The starting design was a nanobody that sat against a general stress protein from Bacteroidota, touching it mainly through the CDR2 and CDR3 loops.

Target sequence: MKEEQNQDVSKLVDLVKDVRSCMLITIEKYTDILAGRPMGISKIEEDGTMWFFTKTTSQKVDEIEQNSQISLAIMSESKNIYLMINGTADLSYDYGKMKELWNPAMKAWFPEGLEDPDMMLIKVTPSEARYWDSSASKMIVALNMVKAIVTGKEYNEGTHGKIRL

Starting nanobody: QVQLVETGGGLVQPGGSLRLSCTASGYTLSDYISNWVRQAPGKGLEWLSGIGRGGRLTYYVDSVKGRFTISRDNAKNTLYLQMNSLQPDDTAVYFCARGKGFPRFLRGIDYWGQGTQVTVSS

Computed backbone of the complex, before any changes:
Amino acid sequence: MKEEQNQDVSKLVDLVKDVRSCMLITIEKYTDILAGRPMGISKIEEDGTMWFFTKTTSQKVDEIEQNSQISLAIMSESKNIYLMINGTADLSYDYGKMKELWNPAMKAWFPEGLEDPDMMLIKVTPSEARYWDSSASKMIVALNMVKAIVTGKEYNEGTHGKIRL
Amino acid sequence: QVQLVETGGGLVQPGGSLRLSCTASGYTLSDYISNWVRQAPGKGLEWLSGIGRGGRLTYYVDSVKGRFTISRDNAKNTLYLQMNSLQPDDTAVYFCARGKGFPRFLRGIDYWGQGTQVTVSS
């Protein structure tokens, strides 16, 4: 694994945990224009998987169902964090996971609690992540999980060795 | 006016299969989330399965996973439930239902069909 393509998921996880909010960016159903909205990240797993609550009736659910490619933009000027994550979103109605992730503050969005019929999860599997290193004035690759490491002849996407810095 | 009509019920032997249909009128099925719910004799209502507006999101209660398949034909405005490996405890009245989400807890259903009887008996 090349040093400049270090894929230390723990660094990604730490950066996300420090901010816990993002712009979640989807592709609009009819226009292919990028659409974004602020969202709270309910959890980031040790492998980089991220979970969000959403409403089944929201436009982003329709957009994700049409095209699972998404981006997350995370910025905190006060913490000097500038992070871009690309990946895929899966829509989930896993009640066990909803129970695990639930907290009382969410009643503001889901008044019926865990039995709210409008409740849905978004599971984001990151494939690329980069953060800005202001001391070096460049983007650093924090994650590249597109395909296995380069050496095989299976489906190699060009991204595993070519994150644009 | 909104109407949901189920068909395809009947008597089937254990291990058999049936395909239920639910034809919607008064609205476009793909604009809403659609569900199948059943009521066994002397029991309460049980949510079984739901399908999202785009037709790709499908969810099932554990007791029917792998045996039942929900699907939809938008051109016919018709919802389906394919039921395989039927057992006597699948005997129930089966309803299609329109609702806000996937109402495992039967919340947010605004229209019901009249139901179709499925009986699994040797």
């Amino acid at each position: 694994m090349k040093e400049e393509q270090n894929q230390d998921v723990s660094k990604l996880v730490d950066l996300v945990k420090d901010v816990r909010s993002c712009m979640l960016i989807t592709i609009e159903k009819y226009t292919d224009i990028l659409a974004g909205r602020p969202m709270g990240i309910s959890k980031i797993e040790e492998d980089g998987t991220m979970w969000f609550f959403t409403k089944t009736t929201s436009q982003k659910v329709d957009e994700i169902e049409q095209n699972s490619q998404i981006s997350l933009a995370i910025m905190s000027e006060s913490k000097n964090i500038y992070l871009m994550i690309n990946g895929t979103a899966d829509l989930s109605y896993d009640y066990g996971k909803m129970k695990e992730l639930w907290n009382p503050a969410m009643k503001a969005w889901f008044p019926e609690g865990l039995e709210d019929p409008d409740m849905m999860l978004i599971k984001v599997t990151p494939s690329e992540a980069r953060y800005w290193d202001s001391s070096a004035s460049k983007m650093i690759v924090a994650l590249n999980m597109v395909k296995a490491i380069v050496t095989g002849k299976e489906y190699n996407e060009g991204t595993h060795g070519k994150i644009r810095l | 006016q909104v109407q949901l009509v189920e068909t395809g019920g009947g008597l089937v032997q254990p291990g058999g299969s049936l395909r239920l249909s639910c034809t919607a009128s008064g609205y476009t099925l793909s604009d809403y989330i659609s569900n199948w719910v059943r009521q066994a004799p002397g029991k309460g209502l049980e949510w079984l399965s739901g399908i999202g507006r785009g037709g790709r999101l499908t969810y099932y209660v554990d007791s029917v996973k792998g045996r039942f398949t929900i699907s939809r034909d938008n051109a016919k405005n018709t919802l389906y439930l394919q039921m395989n490996s039927l057992q006597p405890d699948d005997t129930a009245v089966y309803f299609c239902a329109r609702g806000k989400g996937f109402p495992r807890f039967l919340r947010g259903i605004d229209y019901w069909g009249q139901g179709t009887q499925v009986t699994v008996s040797s």

All structures and binding outcomes here were predicted by computation rather than measured. Residues are numbered sequentially along each chain, not by an antibody scheme.

In CDR2, the backbone from G54 to L57 hydrogen-bonded to E65 on a target helix, while R53 formed a salt bridge with target D62 and Y59 reached the target strand at L91. In CDR3, F102, R104 and F105 covered the patch around target Y93 and Y95, and R107 paired with E112 and E115 in an acidic target loop.

The first step, I33T in CDR1, made the nanobody a poorer predicted binder than the starting design. I33 had only grazed target T56, yet the threonine variant could not be placed reliably on the target. So light a contact did not explain the loss, although a polar side chain here may have unsettled the neighbouring loops. I33 was retained.

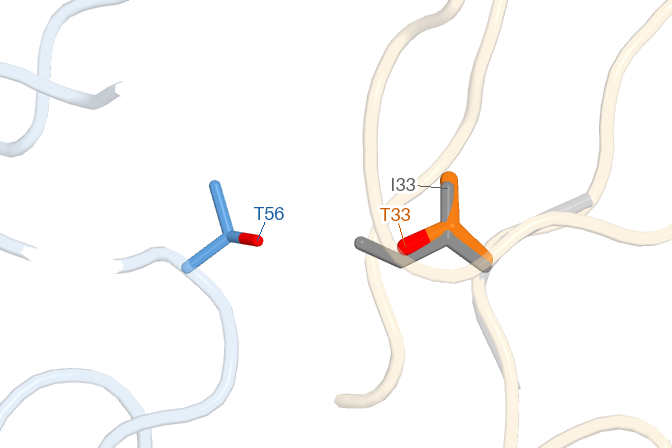
I33T near target T56, overlaid on the earlier pose, with the old side chain gray, the new one orange and the target blue. The close-ups each come from a single predicted structure, whose polar contacts are dashed; the text follows the consensus of the predictions, so the two can differ.

With R53Y in CDR2 and F105L in CDR3, predicted binding came out far weaker than for the starting design. R53 had bonded to the backbone of target T56 and paired with D62, while F105 had rested against target Y95 and E115. Tyrosine lacks the positive charge and leucine the flat ring, so either could have been responsible. The variant had no dependable binding geometry and was dropped.

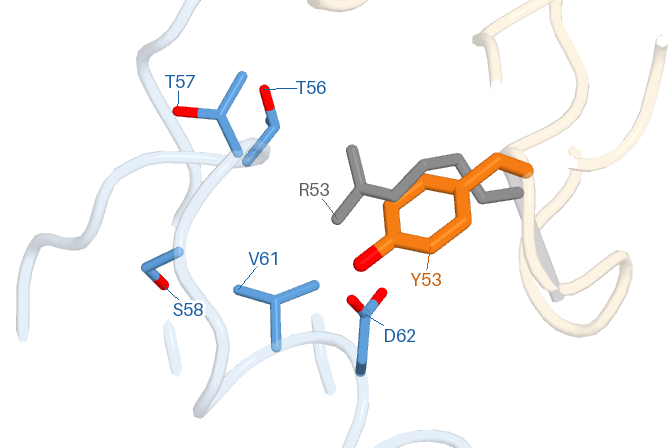
R53Y overlaid on the earlier pose, beside target T56, T57, S58 and D62.

Versus the starting design, a variant with F105R and R107G was predicted to bind far worse. It put a charge where the ring had met target Y95, and removed the arginine that had paired with target E112 and E115. Its placement was uncertain, with no sign that the new arginine could stand in for the old. Neither change was kept.

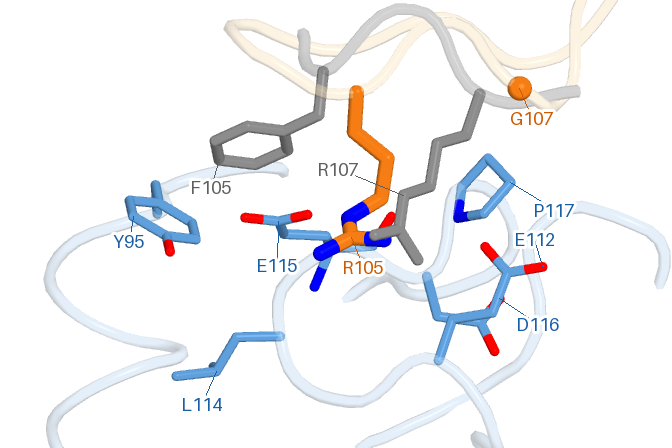
F105R and R107G overlaid on the earlier pose, with target Y95, E112, E115 and P117.

With S30T and R56K applied, binding was predicted to be enhanced. Position 30 in CDR1 made no lasting target contact as either residue. In CDR2, K56 kept the backbone hydrogen bond and packing with target E65, but lost the bonds that arginine had made to the backbone of target E65 and Q66. These contacts did not explain the gain, and neither change could be credited alone. Both were carried forward in the new best design so far.

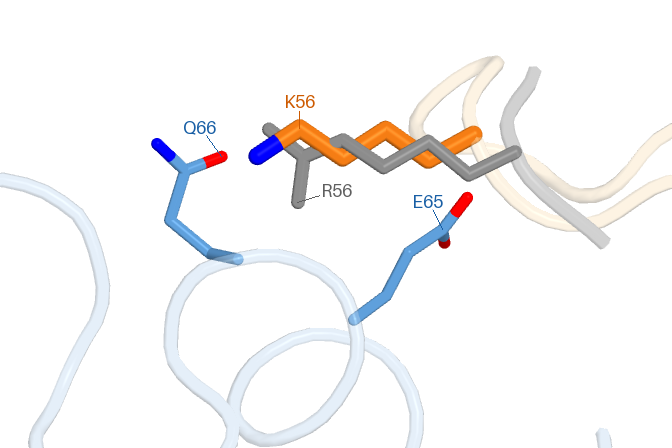
R56K beside target E65 and Q66.

Relative to the best design so far, F102I in CDR3 made the nanobody a poorer predicted binder. F102 had lain against target Y93 and M120, with its backbone hydrogen-bonded to Y93. Isoleucine kept only the packing with Y93. Nearby, binder Y59 lost target M120 and binder R104 lost target Y93. In this setting the smaller side chain seemed to loosen the patch, despite new contacts with target T56, Q66 and M98, and the change was set aside.

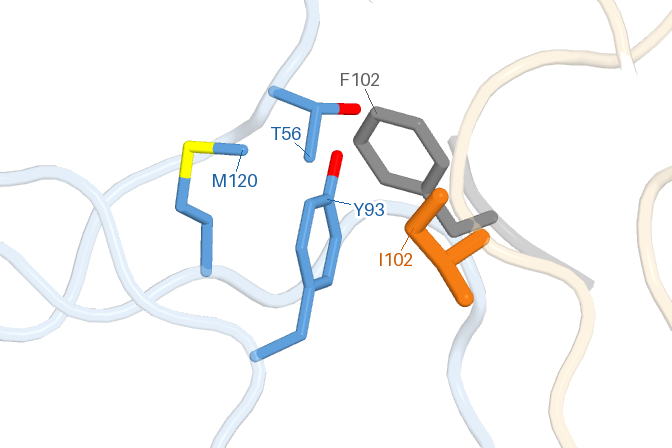
F102I with target T56, Y93 and M120.

With R53N and Y59T, both in CDR2, computed binding came out far weaker than for the best design so far. R53 had engaged target T56, T57 and D62, while Y59 had bonded to the backbone of target L91 and leaned on Y93 and M120. The shorter replacements probably could not span those distances, and asparagine could not form a salt bridge. No convincing complex emerged, and the pair was discarded.

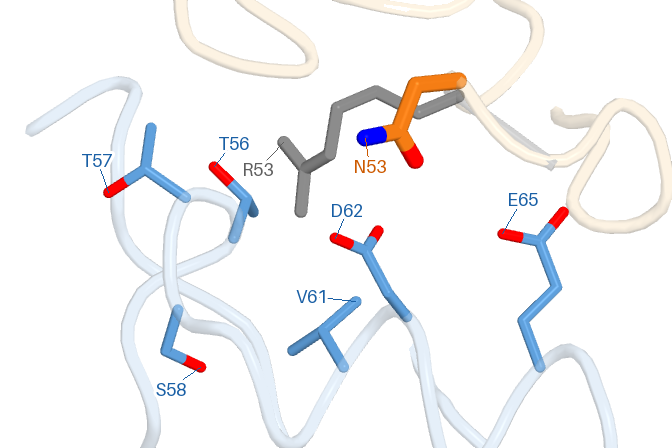
R53N overlaid on the earlier pose, near target T56, T57, D62 and E65.

Versus the best design so far, the combination of K56M and R107N was predicted to bind worse. M56 preserved lysine's backbone bond and packing with target E65. N107 hydrogen-bonded to target E112 and the E115 backbone and still touched P117, but the salt bridges were gone. Losing a positive charge beside an acidic loop was the likelier cause, although the step did not separate the changes. Both were rejected.

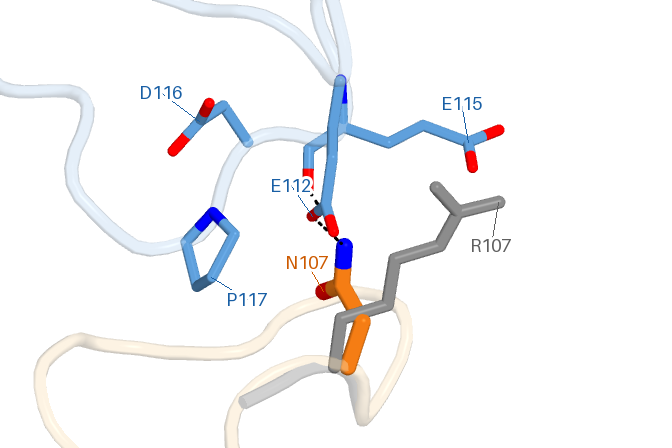
R107N beside target E112, E115, D116 and P117.

With G108R applied in CDR3, binding was expected to be greatly reduced. G108 had just brushed target P117, and the variant found no well-defined position on the target. There may have been no room for arginine, or the loop may have needed a backbone shape that glycine adopts more easily. The glycine stayed.

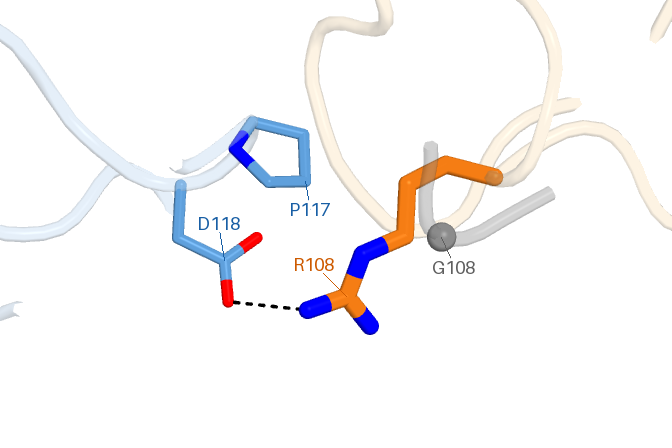
G108R near target P117 and D118.

Relative to the best design so far, F105K made the nanobody a much poorer predicted binder. The ring had lain against target Y95 and E115, and with lysine the complex could not be modelled with confidence. A positive charge might seem suited to E115, but this single change suggested that the ring's broad nonpolar face mattered more. It was not adopted.

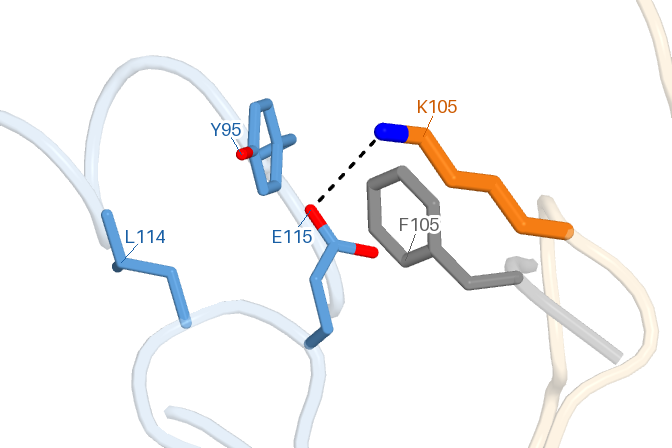
F105K with target Y95, L114 and E115.

With F105I, predicted binding also came out far weaker than for the best design so far. Isoleucine kept the position hydrophobic, yet again gave no reliable placement. The surface formed by target Y95 and E115 apparently called for the reach and flatness of an aromatic ring, so F105 remained.

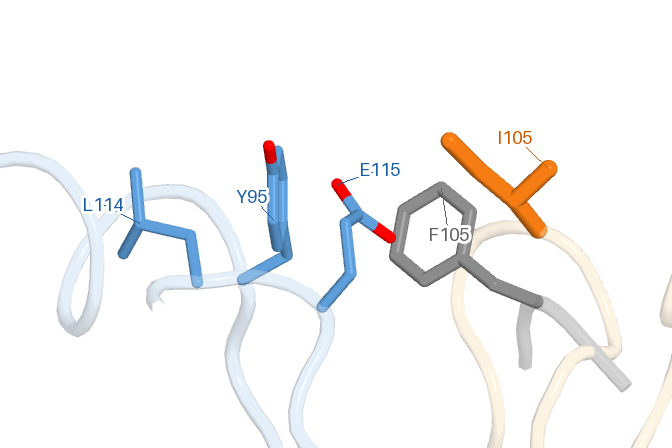
F105I with target Y95, L114 and E115.

Versus the best design so far, a variant with G54A and G55I was computed to bind far worse. Both CDR2 glycines had hydrogen-bonded through their backbones to target E65. Added side chains could have distorted this turn or collided with the helix, but the variant's position was too uncertain to tell, and neither change could be blamed alone. Both glycines were kept.

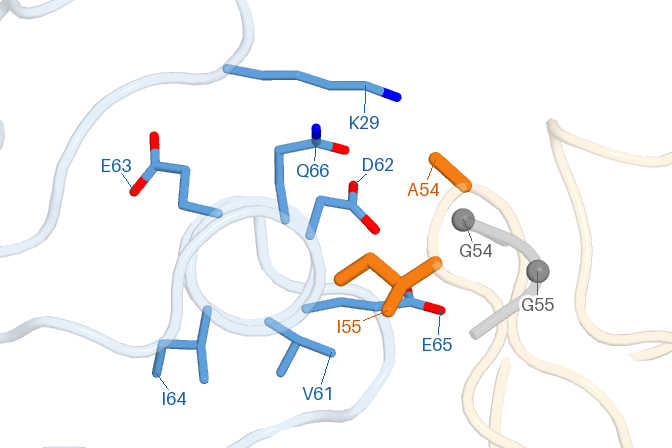
G54A and G55I overlaid on the earlier pose, with target K29 and V61 through Q66.

With G52L applied in CDR2, modelled binding was enhanced. Glycine had scarcely reached target E65, whereas leucine packed against it, plausibly filling spare space beside the helix. Binder K56 gained a bond to the backbone of target Q66, and binder K100 engaged target T56 and T57. In exchange, binder Y59 lost its packing with target Y93 and M120, and binder R104 its backbone bond to Y93. G52L joined S30T and R56K in the best design so far.

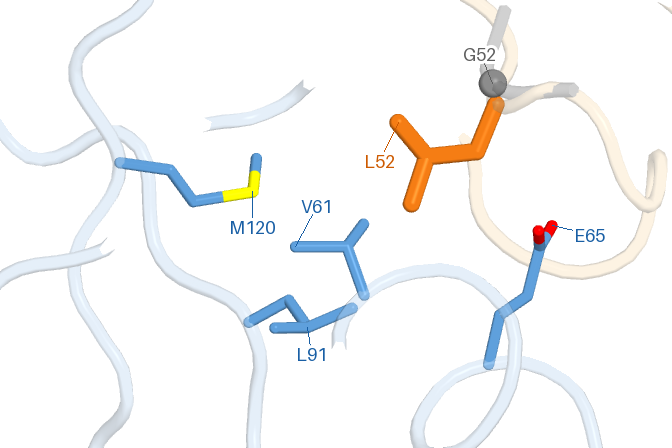
G52L among target V61, E65, L91 and M120.

Relative to that design, I33V with F102I made the nanobody a better predicted binder. V33 remained nonpolar and only skimmed target T56. As before, I102 kept its packing with target Y93 but gave up the backbone bond and the contact with M120. This time, however, binder L52 reached target M120, and binder R53 gained packing and a hydrogen bond with target T57, although binder K100 lost its bond to target T56.

The leucine may thus have covered surface that the ring vacated, allowing a previously unfavorable change. Because I33V came in the same step, the credit could not be divided. Both changes were carried forward.

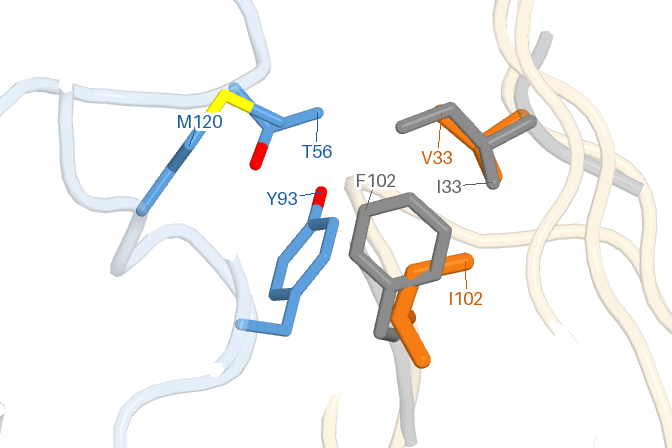
I33V and F102I with target T56, Y93 and M120.

With R104G and R107G, predicted binding came out far weaker than for the best design so far. R104 had rested on target Y95, and R107 had met target E112, E115 and P117. Glycines removed both side chains and probably made CDR3 more flexible as well. The variant had no trustworthy pose and was abandoned.

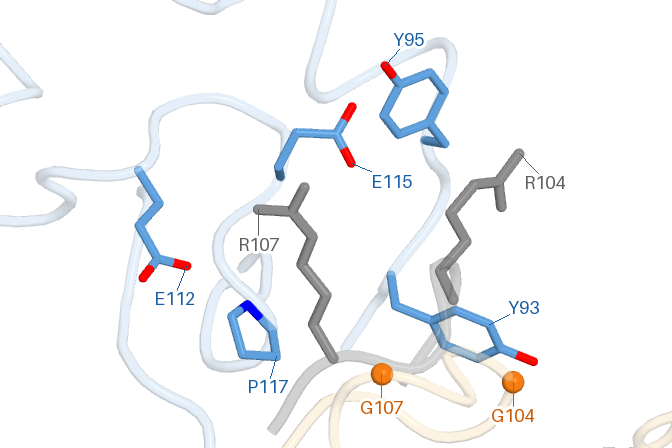
R104G and R107G with target Y93, Y95, E112, E115 and P117.

Versus the best design so far, I102F combined with F105G was predicted to bind far worse. The restored F102 recovered its backbone bond to target Y93 and its contact with M120. G105, however, made no consistent contact where the ring had met target Y95 and E115, and binder R53 lost its bond to the target T57 backbone. Earlier single changes at position 105 pointed to the missing ring as the likely main cost. Neither change was retained.

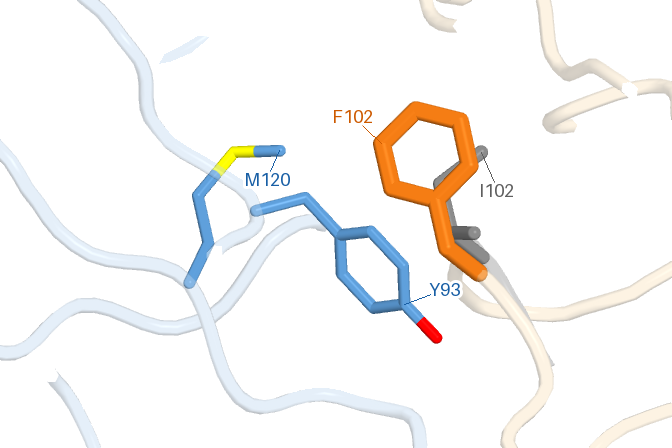
I102F beside target Y93 and M120.

With L52I applied, binding was predicted to be greatly reduced. Leucine had touched both E65 and M120 on the target, whereas isoleucine touched only E65, and binder R53 again lost its bond to the target T57 backbone. The two side chains are the same size, but isoleucine branches closer to the backbone, which may have limited its reach and shifted the loop. L52 was kept.

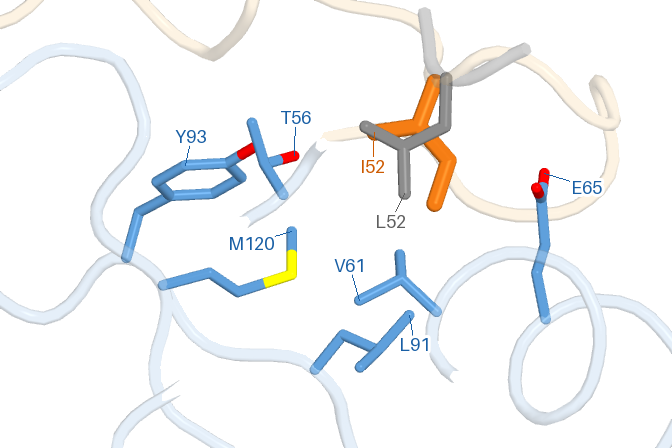
L52I among target V61, E65, L91, Y93 and M120.

The best design overall carried S30T, I33V, G52L, R56K and F102I. It was predicted to bind far better than the starting design, with a confidently modelled interface.

Final nanobody: QVQLVETGGGLVQPGGSLRLSCTASGYTLTDYVSNWVRQAPGKGLEWLSGILRGGKLTYYVDSVKGRFTISRDNAKNTLYLQMNSLQPDDTAVYFCARGKGIPRFLRGIDYWGQGTQVTVSS

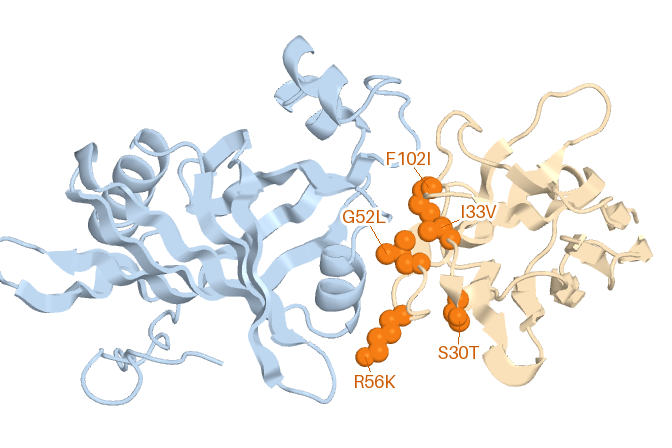
The whole final complex, with the target pale blue, the binder pale orange and side chains that differ from the start as orange spheres.

Against this target, the predictions favored a binder whose CDR2 held target E65 through the backbone of positions 54 to 57, with glycines at 54 and 55. They favored leucine at 52 to span target E65 and M120, and the best designs kept arginine at 53 for target D62 and tyrosine at 59 for the target L91 backbone. In CDR3 they favored phenylalanine at 105, alongside R104 against target Y95, a positive arginine at 107 for target E112 and E115, and glycine at 108. Isoleucine at 102 was favored only in the company of L52 and V33. The predictions argued against threonine at 33, isoleucine at 52, added bulk in the 54–55 turn or at 108, combinations that removed the charge at 53 or 107, and every tested replacement of the ring at 105.